Tuning a minibinder against a PilT domain protein

The binder covers a largely helical surface of its target, a PilT domain protein from Nitrospirota. Phenylalanines, a methionine and several aliphatic side chains make up a nonpolar patch there, accompanied by lysines, a glutamate and a serine. The lysines can serve a partner in two ways, since their tips pair with acids and their hydrocarbon stems offer a surface to lean on.

Target sequence: MLFVFVDTSALVAFFDKSDNHHLEAIAKMKVIKQQKIKLLMSDYIFDETVTMVLAKVGHKIAVEVGESILNQHIIKIVSLSDAIKRRAWEYFKRHNDKIYSFTDCTSFVLMEEKGISYYFSFDDDFKRAGFIDIYRRYL

Starting binder, 70 residues: VRRLIERLRRRLRAQGGSGQELVAIAEGLVDVDDEEMSRGVDELMDRLAENDDIDPSIKVLVFQLALAVA

The structures and outcomes here are all computed predictions of interface quality, and no experiment supports them.

The starting binder meets the target mainly through its third and fourth helices. Helix 3 lies along the target's M29, K30 and K33, while helix 4 crosses the nonpolar patch around the target's F14, F15, V65 and I75. Each trial makes one or more swaps in the best binder so far, called the current lead, and is judged against it.

1. Does binding survive M45D intact? No, it is predicted to weaken. The binder's M45, on helix 3, rests against the target's M29, K30 and K33, and with aspartate in its place the binder cannot be positioned reliably. An acid might seem a good match for those lysines, but the result suggests that this spot needs a nonpolar side chain long enough to lie along their stems. The starting design remains the current lead.

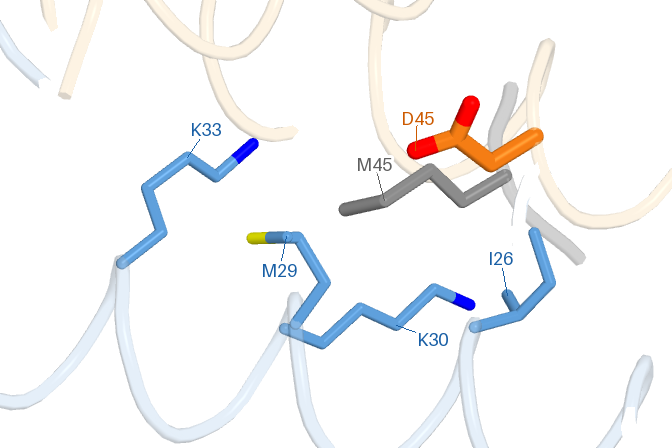
M45D is shown with the old side chain in gray, the new one in orange, and the target's I26, M29, K30 and K33 in blue. In every panel, a dashed line is a polar contact in that particular model; the text goes by what most predictions agree on, which may be fewer bonds.

2. Is binding impaired by D42E together with V60F? Yes, the prediction is that it suffers. On helix 3, the binder's D42 touches the target's K30 and forms a salt bridge with its K33. On helix 4, V60 nestles among the target's F15, E64 and V65. The variant has no dependable bound structure. Glutamate may shift the salt bridge, or phenylalanine may crowd a space that suits valine, but the two effects cannot be separated. Both swaps are dropped.

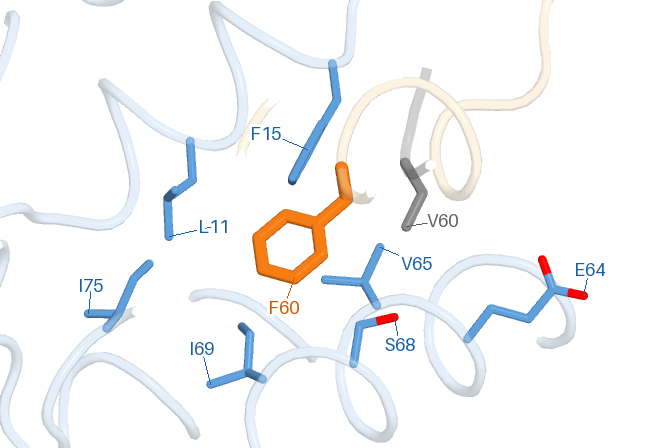
V60F is shown among target residues including F15, E64, V65 and S68.

3. Does combining V41F with Q64K impair binding to the target? Yes, modelled binding is impaired. The binder's V41, on helix 3, leans on the target's K33, and its Q64, on helix 4, meets the target's S68. Where the variant would sit is uncertain. The ring may be too bulky, or the added positive charge unwelcome on a lysine-rich surface, though neither swap is tested alone. The current lead stands.

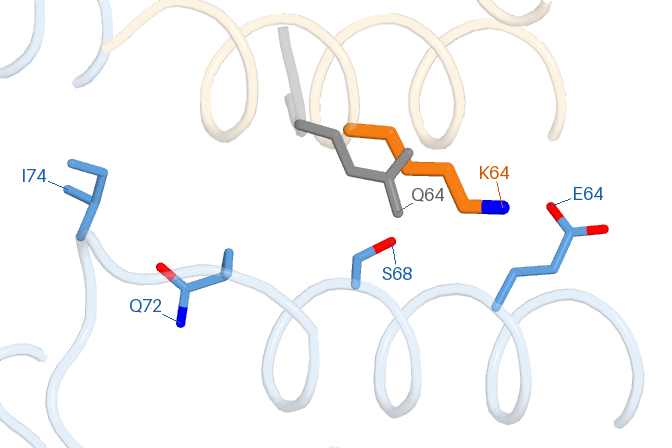
The binder's Q64K is shown with the target's E64, S68, Q72 and I74.

4. Would the K59R variant outcompete the current lead for the target? Yes, the prediction suggests it would. The binder's K59, on helix 4, only grazes the target's F14, F15, K17 and H22, whereas arginine settles against that K17. Elsewhere, the binder's F63 gains contact with the target's S68, and its A70 gains a backbone hydrogen bond to the target's K36. The charge is unchanged, so the benefit probably comes from arginine's longer reach and broad, flat tip. K59R is carried forward.

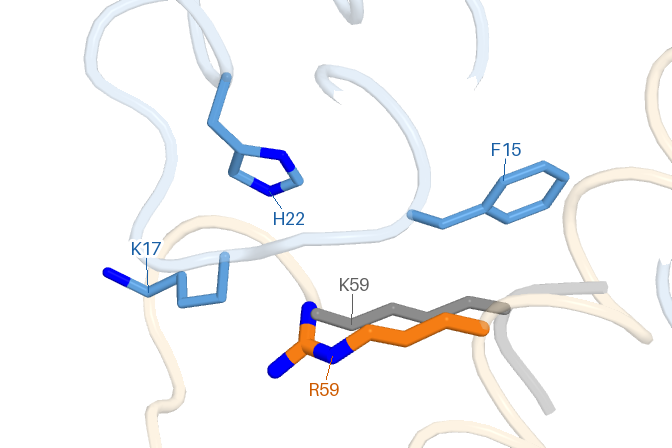
K59R is shown with the target's F15, K17 and H22.

5. Does binding survive M45L and L67D intact? No, it is predicted to weaken sharply. In the current lead, the binder's M45 lies against the target's F14, I26, M29 and K30, while L67, near the end of helix 4, touches the target's Q72, I74 and I75. No convincing complex emerges for the variant. Leucine keeps position 45 nonpolar, so an acid facing isoleucines is the likelier culprit, although this trial alone cannot establish that. The pair is discarded.

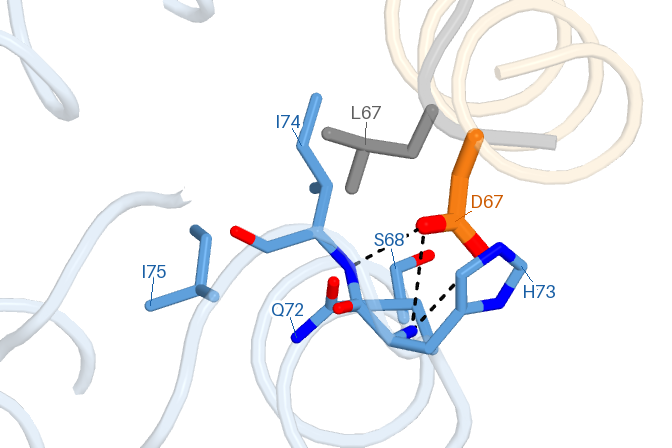
L67D, one of the paired swaps, is shown with the target's S68, Q72, H73, I74 and I75.

6. Is binding impaired by L67D alone? Yes, computed binding is severely impaired. The binder loses the leucine that covers the target's I74 and I75, and again its placement is unresolved. This swap is thus enough to cause a large loss without any change at position 45. The likely reason is that aspartate is costly to strip of water, and isoleucine side chains offer nothing to compensate. L67 stays.

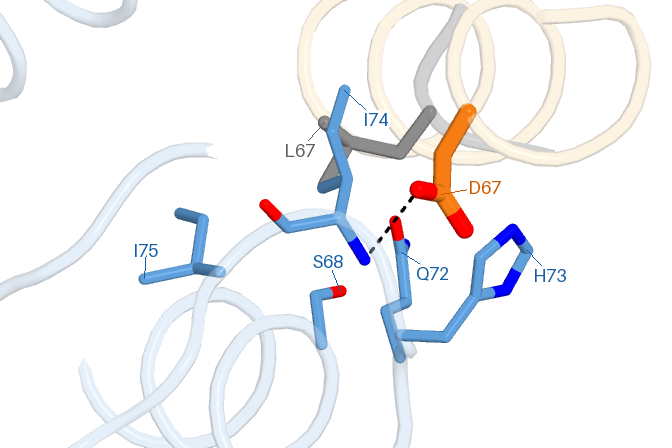
L67D is shown as a single swap, beside target residues including Q72, I74 and I75.

7. Does E50I with A70V impair binding to the target? No, predicted binding is left about the same. The binder's position 50, on helix 3, only brushes the target's K17 as either glutamate or isoleucine. At the binder's last residue, valine keeps alanine's contacts with the target's K33 and I74 and the backbone hydrogen bond to its K36. It also rests against that K36, but the pair brings no clear gain, and neither swap is kept.

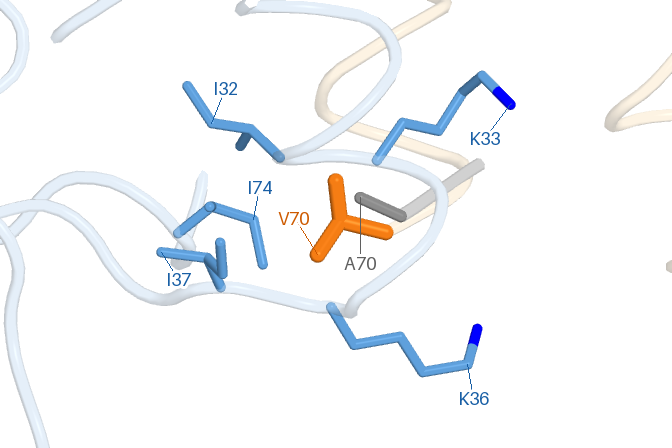
A70V is shown with the target's I32, K33, K36, I37 and I74.

8. Would the R47E variant outcompete the current lead? Plausibly not, as the two are predicted to be evenly matched. The binder's position 47 is on helix 3 but makes no lasting contact with the target as either residue, which probably explains why a charge reversal is tolerated. Elsewhere, the binder's M45 picks up the target's K33 and its L67 picks up the target's M29, while its A70 loses the backbone hydrogen bond. R47 is retained.

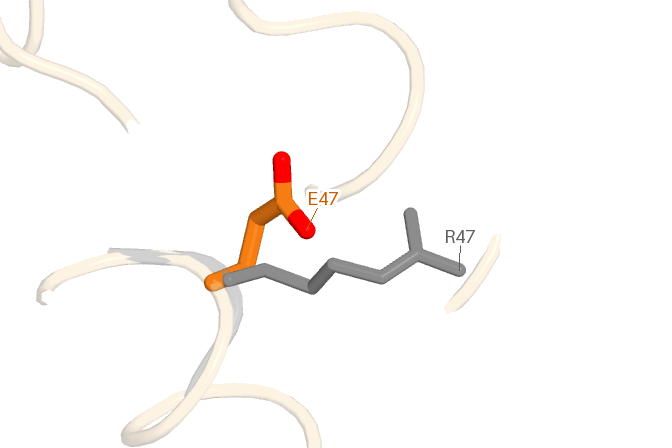
R47E is shown on the binder, with no target residue near enough to be drawn.

9. Does binding survive R11E intact? Yes, it is computed to be essentially unchanged. The binder's R11, on helix 1, sits near the target's K60, placing like charges close together. Glutamate removes that pairing but forms no stable contact of its own. Water screens exposed charges well, so the repulsion may cost little to begin with. The current lead keeps R11.

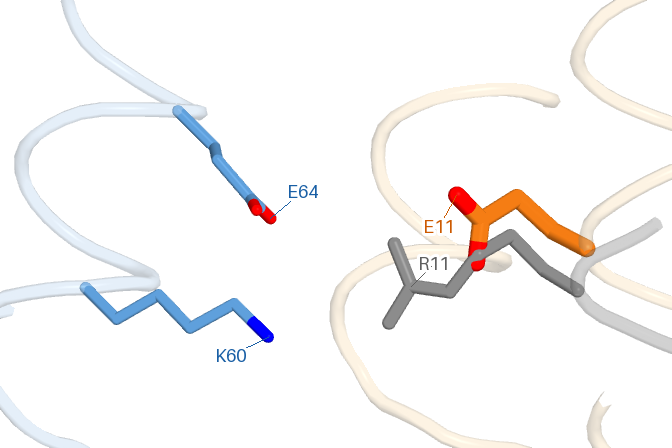
R11E is shown with the target's K60 and E64.

10. Is binding impaired by E50A? No, it is expected to be preserved. Like glutamate and isoleucine, alanine at this helix 3 position of the binder scarcely reaches the target's K17. The backbone hydrogen bond from the binder's A70 to the target's K36 disappears with no evident net cost. The side chain at position 50 appears to contribute little, and the swap is not adopted.

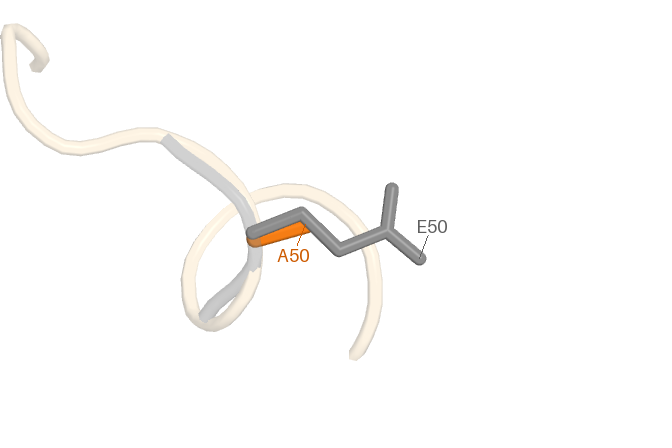
E50A is shown on the binder, with no target residue within drawing distance.

11. Does pairing E50Y with F63V impair binding to the target? Yes, binding is predicted to be impaired. The binder's E50 is peripheral, but its F63, on helix 4, sits among the target's L11, F14, F15, M29 and S68. The variant finds no trustworthy fit. Valine probably cannot fill the space occupied by the ring, and the earlier tolerance at position 50 also points toward F63V, though an effect of tyrosine is not excluded. Neither swap goes forward.

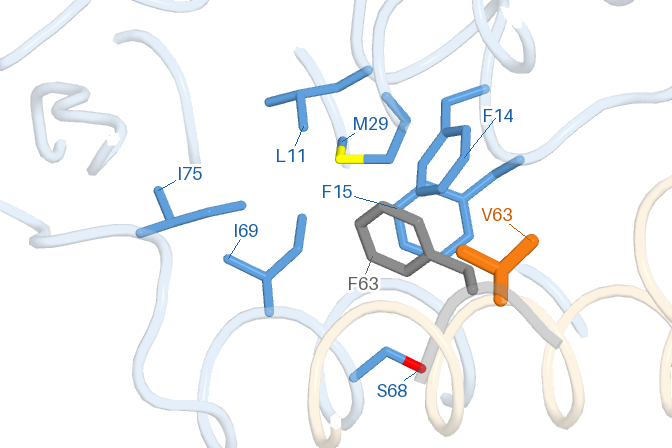
F63V is shown among target residues including L11, F14, F15, M29 and S68.

12. Would the V60H variant outcompete the current lead? No, it would be expected to lose. Histidine keeps valine's contacts with the target's F15, E64 and V65 and adds a hydrogen bond to its S68. Other contacts shift both ways: for example, the binder's R59 gains a hydrogen bond to the target's H22, while the binder's F63 and L67 lose the target's S68 and Q72, respectively. The contacts alone do not explain the loss. A larger, more polar ring may simply suit this partly nonpolar site less well. V60 stays.

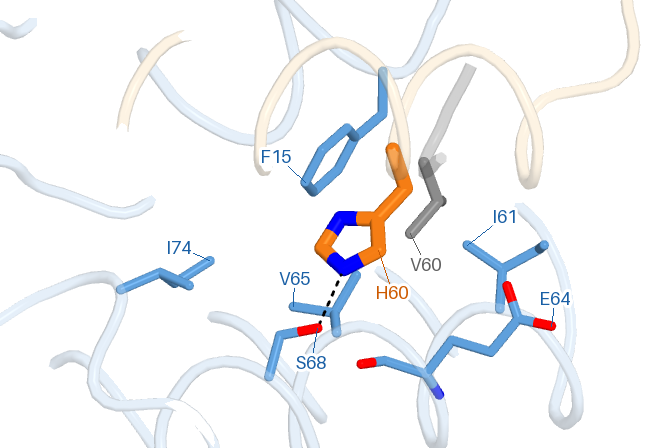
V60H is shown with the target's F15, I61, E64, V65, S68 and I74.

13. Does binding survive N51D and V60E intact? No, modelled binding weakens greatly. The binder's N51, in the loop between helices 3 and 4, hardly meets the target's K17, whereas its V60 is well inside the interface. With no reliable structure for the variant, the cause has to be inferred. Glutamate at position 60 would bring a charge against the target's F15 and V65 and close to the like charge of its E64, although N51D could also contribute. Both swaps are rejected.

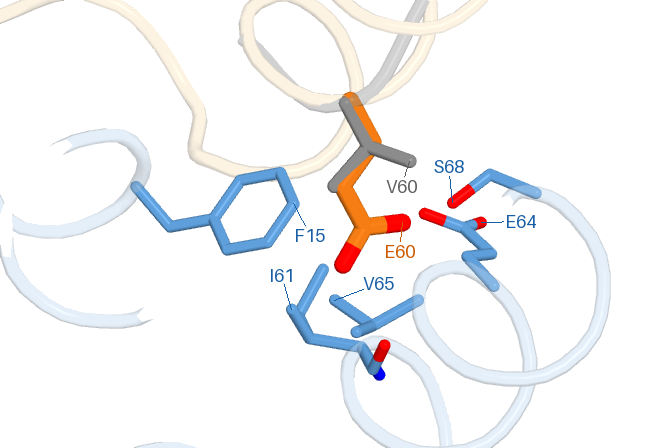
V60E is shown with the variant laid onto the earlier design's pose, beside the target's F15, I61, E64, V65 and S68.

14. Is binding impaired by A70M? Not at all; it is predicted to be enhanced. Methionine at the binder's tip keeps the contacts with the target's K33 and I74 and the backbone hydrogen bond to its K36, and now also lies against the target's I32 and K36. The binder's M45 and L67 gain the target's K33 and M29, respectively. Valine, tried alongside E50I, does not reach the target's I32, so length and flexibility seem to matter here. A70M joins K59R in the current lead.

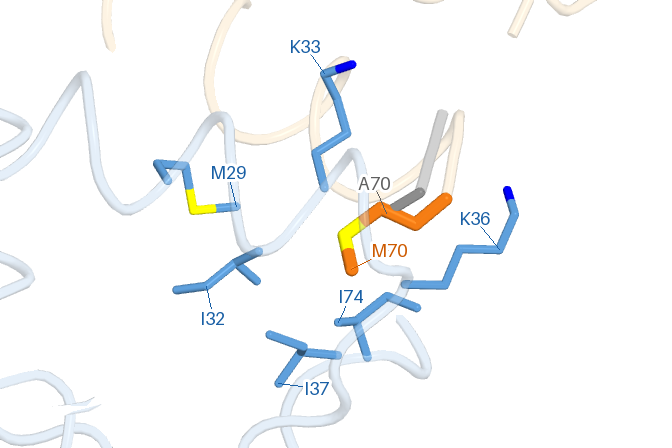
A70M is shown with the target's M29, I32, K33, K36, I37 and I74.

15. Does D46W impair binding to the target? Yes, computed binding is poorer. The binder's D46, on helix 3, forms a salt bridge with the target's K30. Tryptophan gives that up and lies against the target's I26 and A27 instead. The new nonpolar contact apparently does not repay the loss of the charge pair, so D46 is kept.

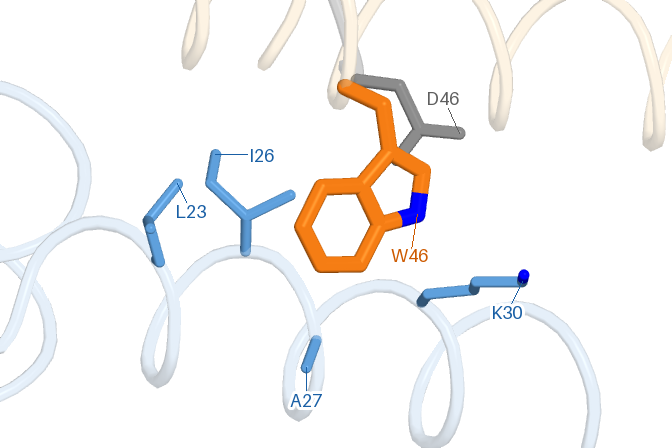
D46W is shown with the target's L23, I26, A27 and K30.

16. Would the D52E variant outcompete the current lead? Plausibly not; in the prediction they look evenly matched. The binder's D52, in the loop before helix 4, makes a salt bridge with the target's K17. The longer glutamate rests against the same lysine without forming the bridge. This suggests that the exact geometry of this charge pair matters little. The current lead is unchanged.

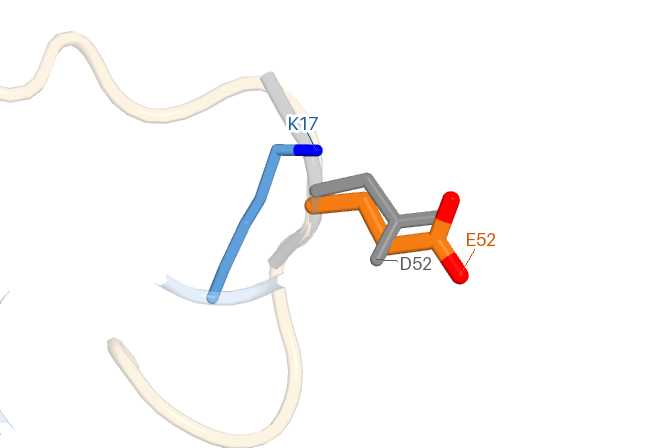
D52E is shown with the target's K17.

17. Does binding survive M45L and P56A intact? Yes, and it is predicted to improve. Leucine at the binder's position 45 holds on to the target's F14, I26 and K30 but lets go of its M29 and K33. Alanine at position 56, early in helix 4, keeps the target's I61 and loses its V57. Meanwhile, the binder's D42 and A49 gain the target's Q34 and I26, respectively, and its R59 forms a hydrogen bond to the target's H22. The swapped residues touch less of the target, so they may help by letting the helices settle more favorably. Neither can be credited alone, and both are carried forward.

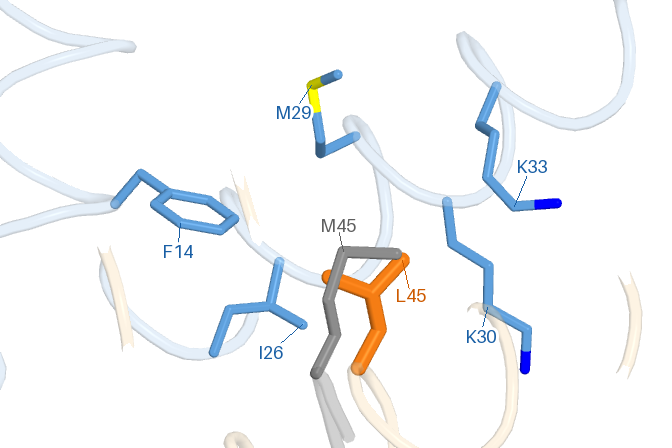
M45L is shown with the target's F14, I26, M29, K30 and K33.

The best design overall carries M45L, P56A, K59R and A70M. It is predicted to bind far better than the starting design, and its interface is modelled with confidence.

Final binder: VRRLIERLRRRLRAQGGSGQELVAIAEGLVDVDDEEMSRGVDELLDRLAENDDIDASIRVLVFQLALAVM

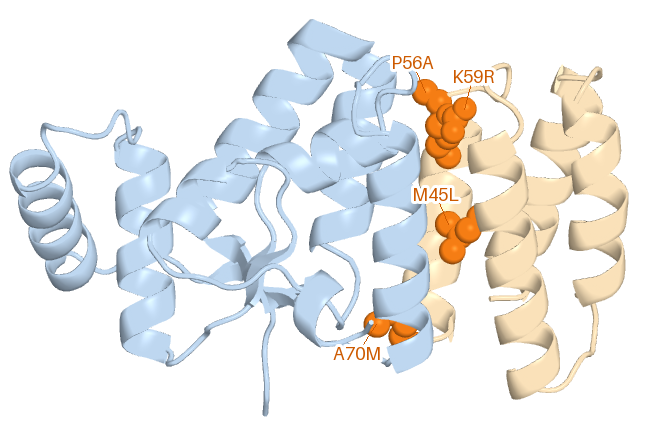
The whole final complex is shown with the target in pale blue, the binder in pale orange, and the side chains that differ from the start as orange spheres.

Against this target, the predictions favor a nonpolar face on the binder's helix 4. That means a compact valine at position 60 against the target's F15 and V65, and a leucine at 67 beside the target's I74. It probably also means an aromatic ring at 63 among the target's L11, F14, F15 and M29. At either end of this stretch, longer side chains do better: arginine at 59 beside the target's K17 and H22, and methionine at 70 reaching the target's I32, K36 and I37.

On helix 3, the predictions favor a nonpolar residue at 45 and an acid at 46 to pair with the target's K30. The best design combines leucine at 45 with alanine at 56, and keeps the salt bridge from its D42 to the target's K33. The swaps tried singly at binder positions 11, 47, 50 and 52 make little difference.

The changes to avoid, according to the predictions, are aspartate at binder position 45 or especially 67, histidine at 60, and trading the salt bridge at 46 for a bulky ring. On the less direct evidence of paired swaps, phenylalanine or glutamate at 60 and a small side chain at 63 are also disfavored.